Designing a nanobody against a Micromonospora zinc finger protein

The target is a zinc finger domain-containing protein from Micromonospora aurantiaca, possibly just one domain of it.

Target sequence: MDRVEERMTEQQAADQVWDALMKLSEIAARSRHQQRELYPLIRQIVDAVVARGVRAPGTGLFVPCPVCNAMVGQRCITIPGHILHDSIHPERVELCKETIGR

Starting nanobody, numbered sequentially along the chain: QVQLVESGGGLVQAGGSLRLSCTASGRTSSINTMAWFRQAPGKERDRVSAILISSGLAWYHDSVKGRFTISRDNAKNTVYLQMNSLKPEDTAVYYCAATGSRFAVNPEEFQYWGQGTQVTVSS

All structures and binding effects described here come from computation, and none has been measured.

The first variant makes two swaps in the nanobody, L57M and F103W. Leu57, in CDR2, lies against the target's Glu94, Leu95 and Glu98, while Phe103, in CDR3, rests among its Arg43, Val46, Val63, Pro64 and Ile100. The calculation strongly disfavors the pair and finds no reliable binding arrangement. Tryptophan may be too bulky for its site, but methionine could share the blame. The starting design remains the reference, meaning the best design so far.

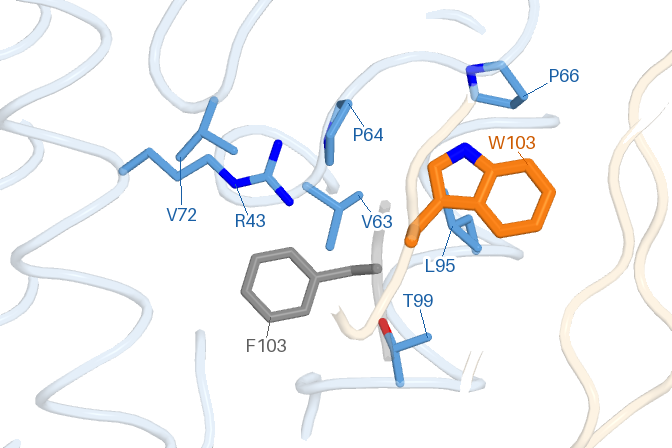
F103W near the target's Arg43, Val63, Pro64 and Thr99, with the old side chain gray, the new one orange and target residues blue. Each close-up shows one of several predicted models, with close polar atoms joined by dashes; only those that persist from model to model count as bonds in the text.

The same two nanobody residues, with the same contacts, now undergo L57F and F103Y. This variant ranks better and becomes the reference. Phe57 keeps all three of leucine's partners. Tyr103 gives up the target's Val46 but keeps the others and adds a hydrogen bond to its Asp47. The nanobody's framework Arg47 also trades a bond to the target's Val67 backbone for one to Asn69. Tyrosine plausibly suits a greasy site with an acid at its edge, although neither swap can be credited alone.

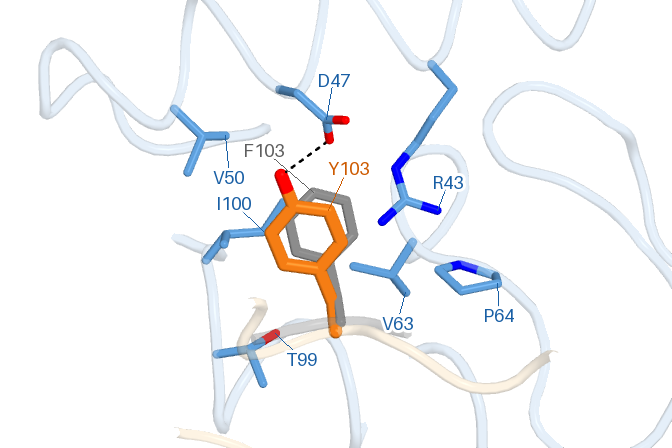
F103Y among the target's Arg43, Asp47, Val63, Pro64 and Ile100.

E109R reverses the charge of a CDR3 glutamate that forms a salt bridge with the target's Arg43. The swap is predicted to diminish binding sharply, and no dependable complex emerges. In this setting, the likely cost is that an attraction gives way to two positive charges facing each other.

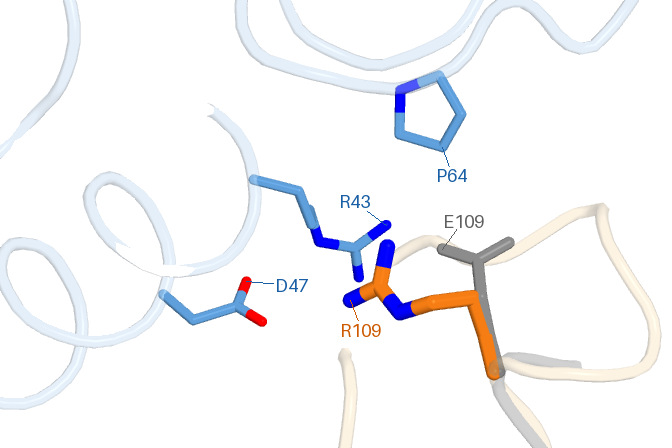
E109R overlaid on the earlier design's pose, with the target's Arg43, Asp47 and Pro64.

Ser55, in CDR2, only grazes the target's Glu98, and S55Y puts a large ring in its place. The variant ranks far worse, with its position on the target left uncertain. A light contact need not mean spare room: tyrosine may crowd the interface or disturb the loop.

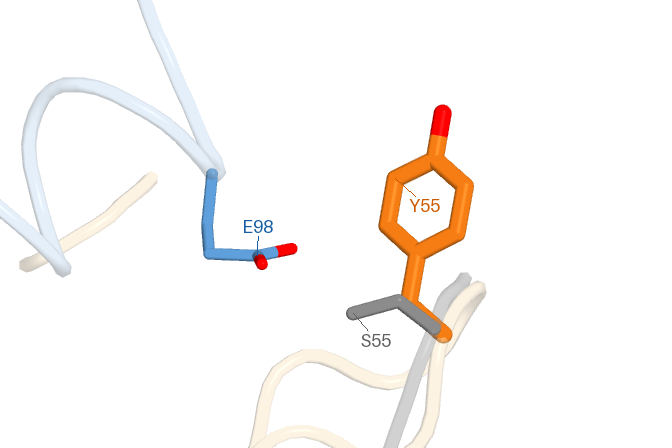
S55Y overlaid on the earlier design's pose, beside the target's Glu98.

Next, L52D is paired with R102Q. Leu52, in CDR2, brushes the target's Glu98 and Thr99, while Arg102, in CDR3, leans on Thr99 and hydrogen-bonds to its backbone. The pair is heavily disfavored by the calculation, which cannot place the nanobody with confidence. Aspartate near Glu98 could be repelled, though the effect of glutamine cannot be separated from this.

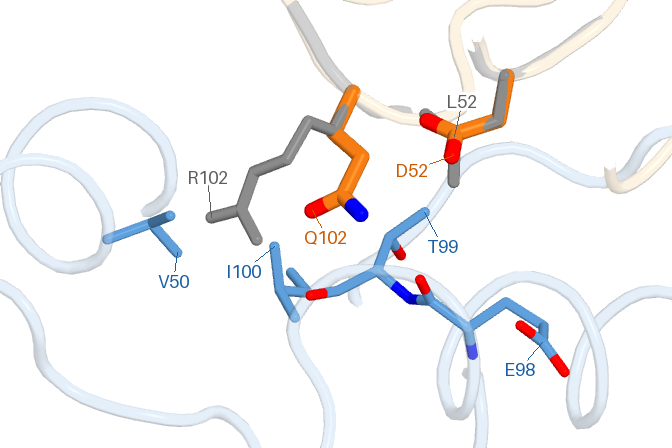
R102Q and L52D overlaid on the earlier design's pose, near the target's Val50, Glu98, Thr99 and Ile100.

F57H and R102D change the ring lying on the target's Glu94, Leu95 and Glu98, along with the arginine bonded to Thr99. This variant ranks much worse and yields no trustworthy structure of the complex. Histidine offers a less hydrophobic face than phenylalanine, and aspartate brings negative charge toward an already acidic helix. Either could be responsible.

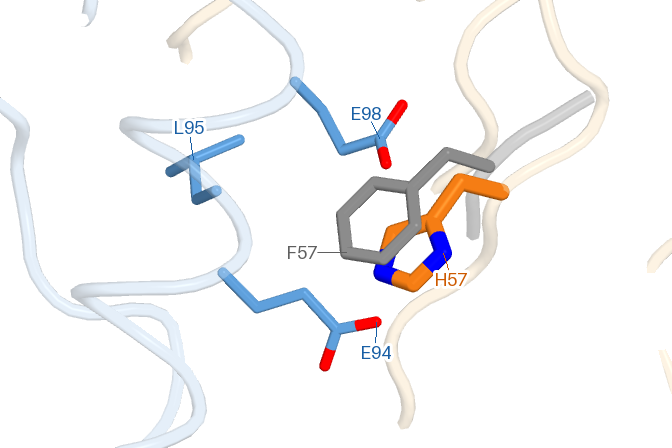
F57H beside the target's Glu94, Leu95 and Glu98.

G100T adds a side chain to the nanobody's Gly100, a CDR3 residue with no steady target contact. Predicted binding is essentially unchanged. Threonine makes no lasting contact either, so the position seems to tolerate it without benefit, and the reference keeps glycine.

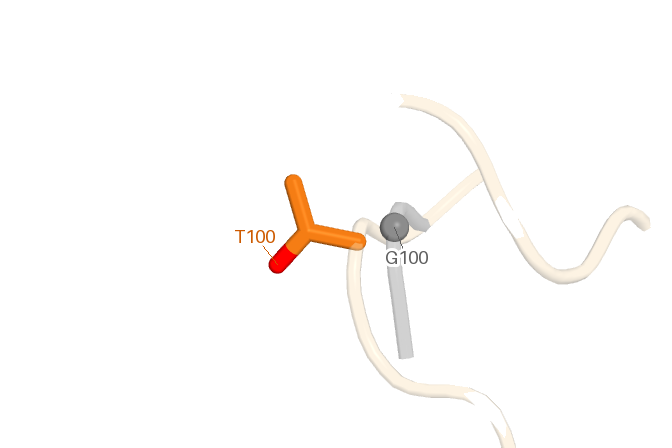
G100T, with no target residue close enough to be drawn.

Y103K replaces the tyrosine that sits against the target's Arg43, Val63, Pro64 and Ile100 and hydrogen-bonds to Asp47. The calculation disfavors it by a wide margin and settles on no convincing arrangement. Because this swap stands alone, it shows how much position 103 matters. Lysine could in principle pair with Asp47, but it probably cannot replace the ring's broad packing, and it carries positive charge toward Arg43.

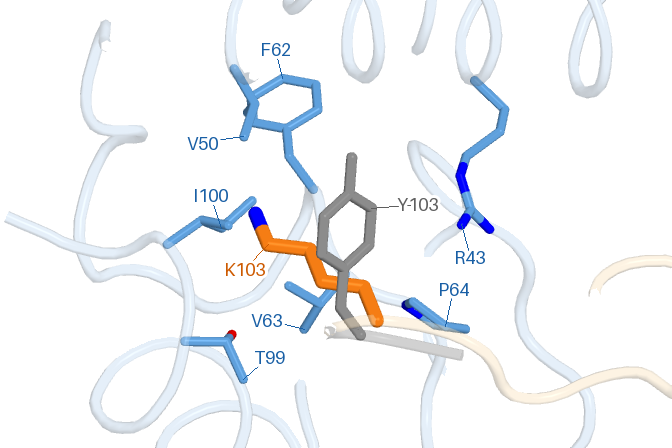
Y103K overlaid on the earlier design's pose, among the target's Arg43, Val63, Pro64 and Ile100.

Four swaps come together in S55F, F57I, R102Y and Y103D. On the target, Ser55 grazes Glu98, Phe57 covers Glu94, Leu95 and Glu98, Arg102 bonds to Thr99, and Tyr103 fills the site beside Asp47. The variant ranks far worse, without a credible bound structure. No single cause can be assigned, but aspartate at 103 is a natural suspect, since it removes the ring and puts one acid near another.

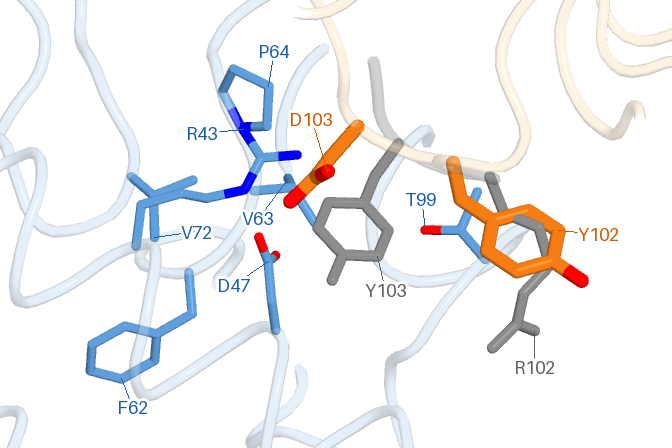
Y103D and R102Y overlaid on the earlier design's pose, near the target's Arg43, Asp47, Val63, Pro64 and Thr99.

S101N and V105T both alter CDR3, where Ser101 lightly touches the target's Arg43 and Val105 rests on Pro64 and Pro66. Together they are predicted to diminish binding greatly. Asn101 stays at the fringe of Arg43, and Thr105 only skims Pro64 and Leu95. Tyr103 gains contact with Thr99, but the nanobody's Arg47 loses its bond to the target's Cys68 backbone. Replacing a valine methyl with a hydroxyl may spoil the fit against the prolines, though asparagine may contribute too.

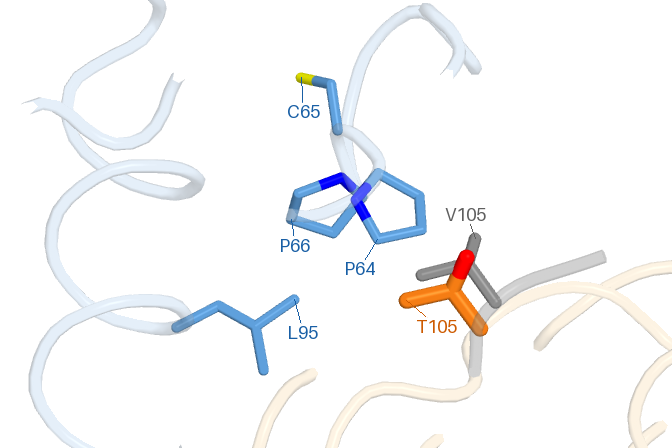
V105T beside the target's Pro64, Cys65, Pro66 and Leu95.

R102W exchanges the arginine that touches and hydrogen-bonds to the target's Thr99 for a large aromatic residue. The variant ranks worse. Trp102 still lies on Thr99 but lacks the backbone bond. The nanobody's Leu52 and Tyr103 also settle against Thr99, and its Arg47 switches from Asn69 back to the Val67 backbone. The added packing evidently brings no net gain, perhaps because the bulky ring fits less well here.

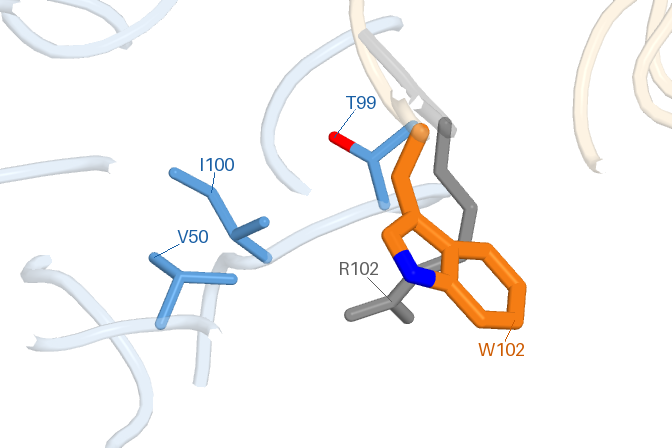
R102W near the target's Val50, Thr99 and Ile100.

Another variant combines S55E, W59F, Y103W and E109D. Ser55 is just within reach of the target's Glu98, and Trp59, in CDR2, lies on Pro66 and Leu95. Tyr103 occupies its site by Asp47, and Glu109 pairs with Arg43. The calculation strongly disfavors the combination and produces no reliable complex. Glutamate near Glu98, a larger ring at 103 and a shorter acid at 109 are all possible causes. Tryptophan at 103 again appears in a poorly ranked variant, but again with company.

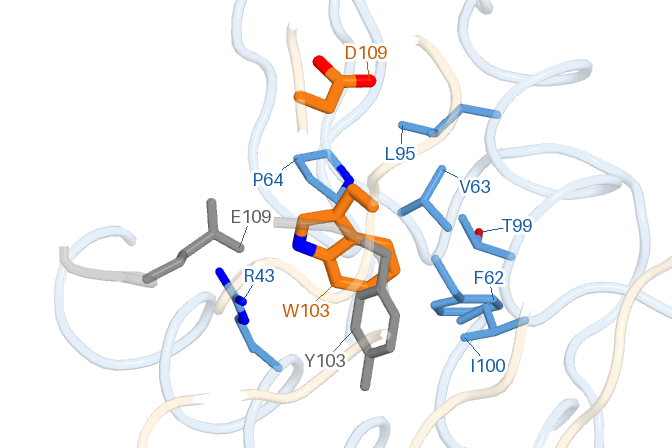
Y103W and E109D near the target's Arg43, Val63, Pro64 and Ile100.

W59F is then tried alone, shrinking the ring that meets the target's Pro66 and Leu95. It is predicted to diminish binding. Phe59 touches the same two residues, so the contacts do not explain the drop.

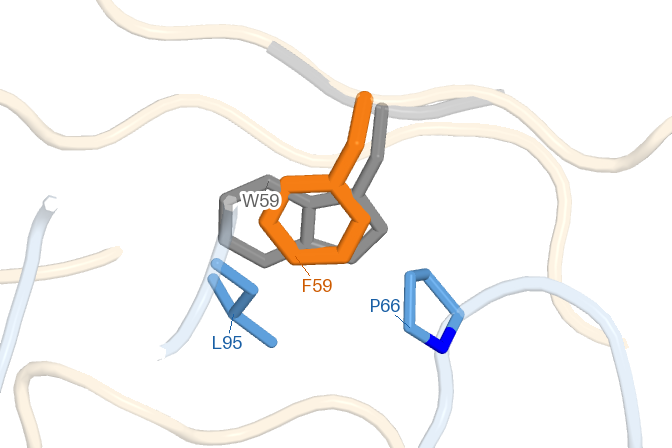
W59F beside the target's Pro66 and Leu95.

L52F and R102K replace the leucine skimming the target's Glu98 and Thr99 and the arginine bonded to Thr99. This variant ranks far worse. Phe52 presses on Leu95 and Thr99, while Lys102 hardly reaches Thr99. The nanobody's Ser55 and Ser101 gain hydrogen bonds to the Glu98 backbone and Arg43, and Tyr103 meets Thr99. In the framework, however, Arg47 loses its bond to the target's Cys68, and Asp62 no longer packs against His82. The swaps may shift the whole nanobody, trading useful contacts for poorer ones.

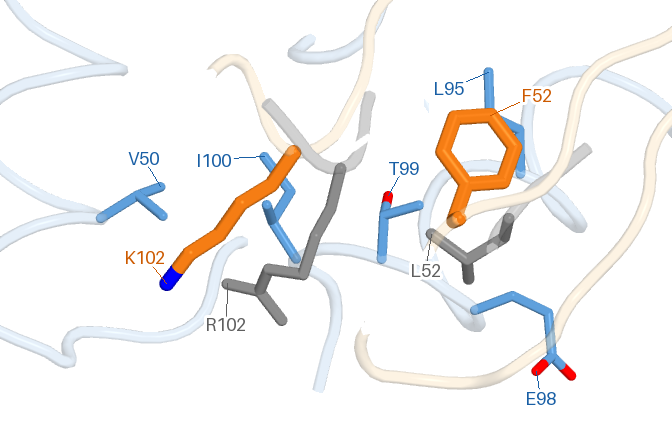
R102K and L52F near the target's Leu95, Glu98, Thr99 and Ile100.

T33I changes a CDR1 threonine that has no steady contact with the target. The swap is predicted to boost binding and joins the reference. Ile33 makes no steady contact either, but other residues rearrange. Arg102 leaves Thr99, hydrogen bond included, to lie on the target's Val50 and Ile100. Tyr103 picks up Thr99, and the nanobody's Arg47 loses its bond to Asn69. Isoleucine probably acts indirectly, perhaps by reshaping the support under CDR3. The bond from position 102 to Thr99 is evidently dispensable in this setting.

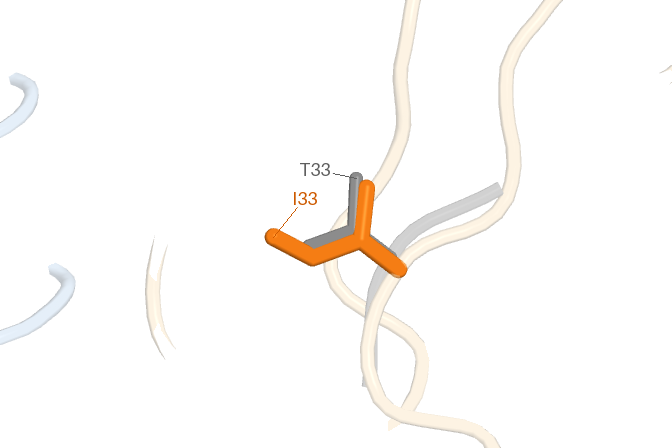
T33I, with no target residue near enough to be shown.

L52F returns, this time with W59Y. In the current reference, Leu52 rests on the target's Glu98 and Trp59 on Leu95. The pair is strongly disfavored by the calculation, and its placement on the target is uncertain. Both variants carrying Phe52 fare badly, which hints at crowding, but neither isolates that swap.

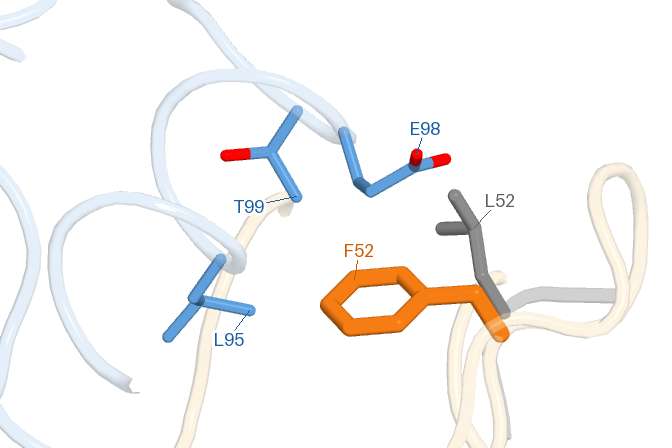
L52F beside the target's Leu95, Glu98 and Thr99.

W59L, G100T, R102P and E109R are made together. Trp59 touches the target's Leu95, Gly100 has no steady partner, Arg102 lies on Val50 and Ile100, and Glu109 forms its salt bridge with Arg43. The variant ranks better and becomes the reference. Leu59 now rests on Pro66, Thr100 remains out of steady contact, and Pro102 packs against the target's Ile100. Arg109 is close to the like charge of Arg43 but forms a salt bridge with the target's Asp47. Meanwhile, the nanobody's Arg47 loses a bond to the Cys65 backbone, Tyr103 leaves Arg43, and Val105 leaves Pro64.

E109R alone ranks far worse in an earlier reference, so its effect seems to depend on its surroundings. Proline may stiffen CDR3, and removing Arg102 may make room for positive charge at 109. These are inferences, and none of the four swaps can take the credit individually.

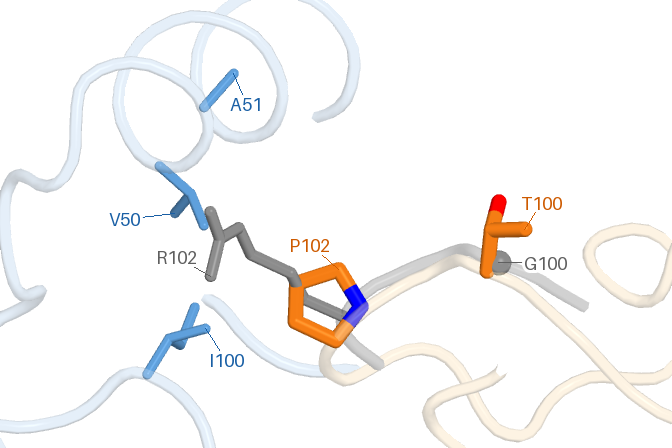
R102P and G100T near the target's Val50, Ala51 and Ile100.

This variant is the best overall. It carries T33I, L57F, W59L, G100T, R102P, F103Y and E109R, ranks far better than the start, and has a confidently predicted interface.

Final sequence: QVQLVESGGGLVQAGGSLRLSCTASGRTSSINIMAWFRQAPGKERDRVSAILISSGFALYHDSVKGRFTISRDNAKNTVYLQMNSLKPEDTAVYYCAATTSPYAVNPERFQYWGQGTQVTVSS

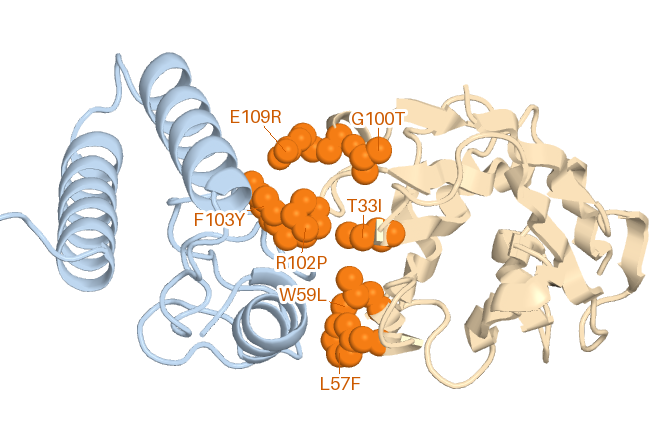
The whole final complex, with the target pale blue, the nanobody pale orange and side chains that differ from the start as orange spheres.

The predictions favor an interface centered on an aromatic residue at nanobody position 103. Tyrosine there packs among the target's Val63, Pro64, Val72, Thr99 and Ile100 while hydrogen-bonding to Asp47. Around it, they favor hydrophobic side chains: Phe57 across the target's Glu94, Leu95 and Glu98, Leu52 on Glu98 and Thr99, Leu59 on Pro66, Pro102 on Ile100, and Val105 on Leu95. Ile33 helps without steady contact of its own. The framework supplies polar contacts, from Arg47 to the target's Pro66 backbone and from Asp62 to His82, though neither position is varied. Position 109 appears to want a charged partner, with glutamate reaching the target's Arg43 or, in the final combination, arginine reaching Asp47.

The predictions argue against lysine at 103, tyrosine at 55, tryptophan at 102, phenylalanine at 59, and reversing the charge at 109 on its own. More tentatively, because these swaps appear only in combinations, they discourage tryptophan or aspartate at 103, phenylalanine at 52, threonine at 105, and new acids facing the target's Glu98.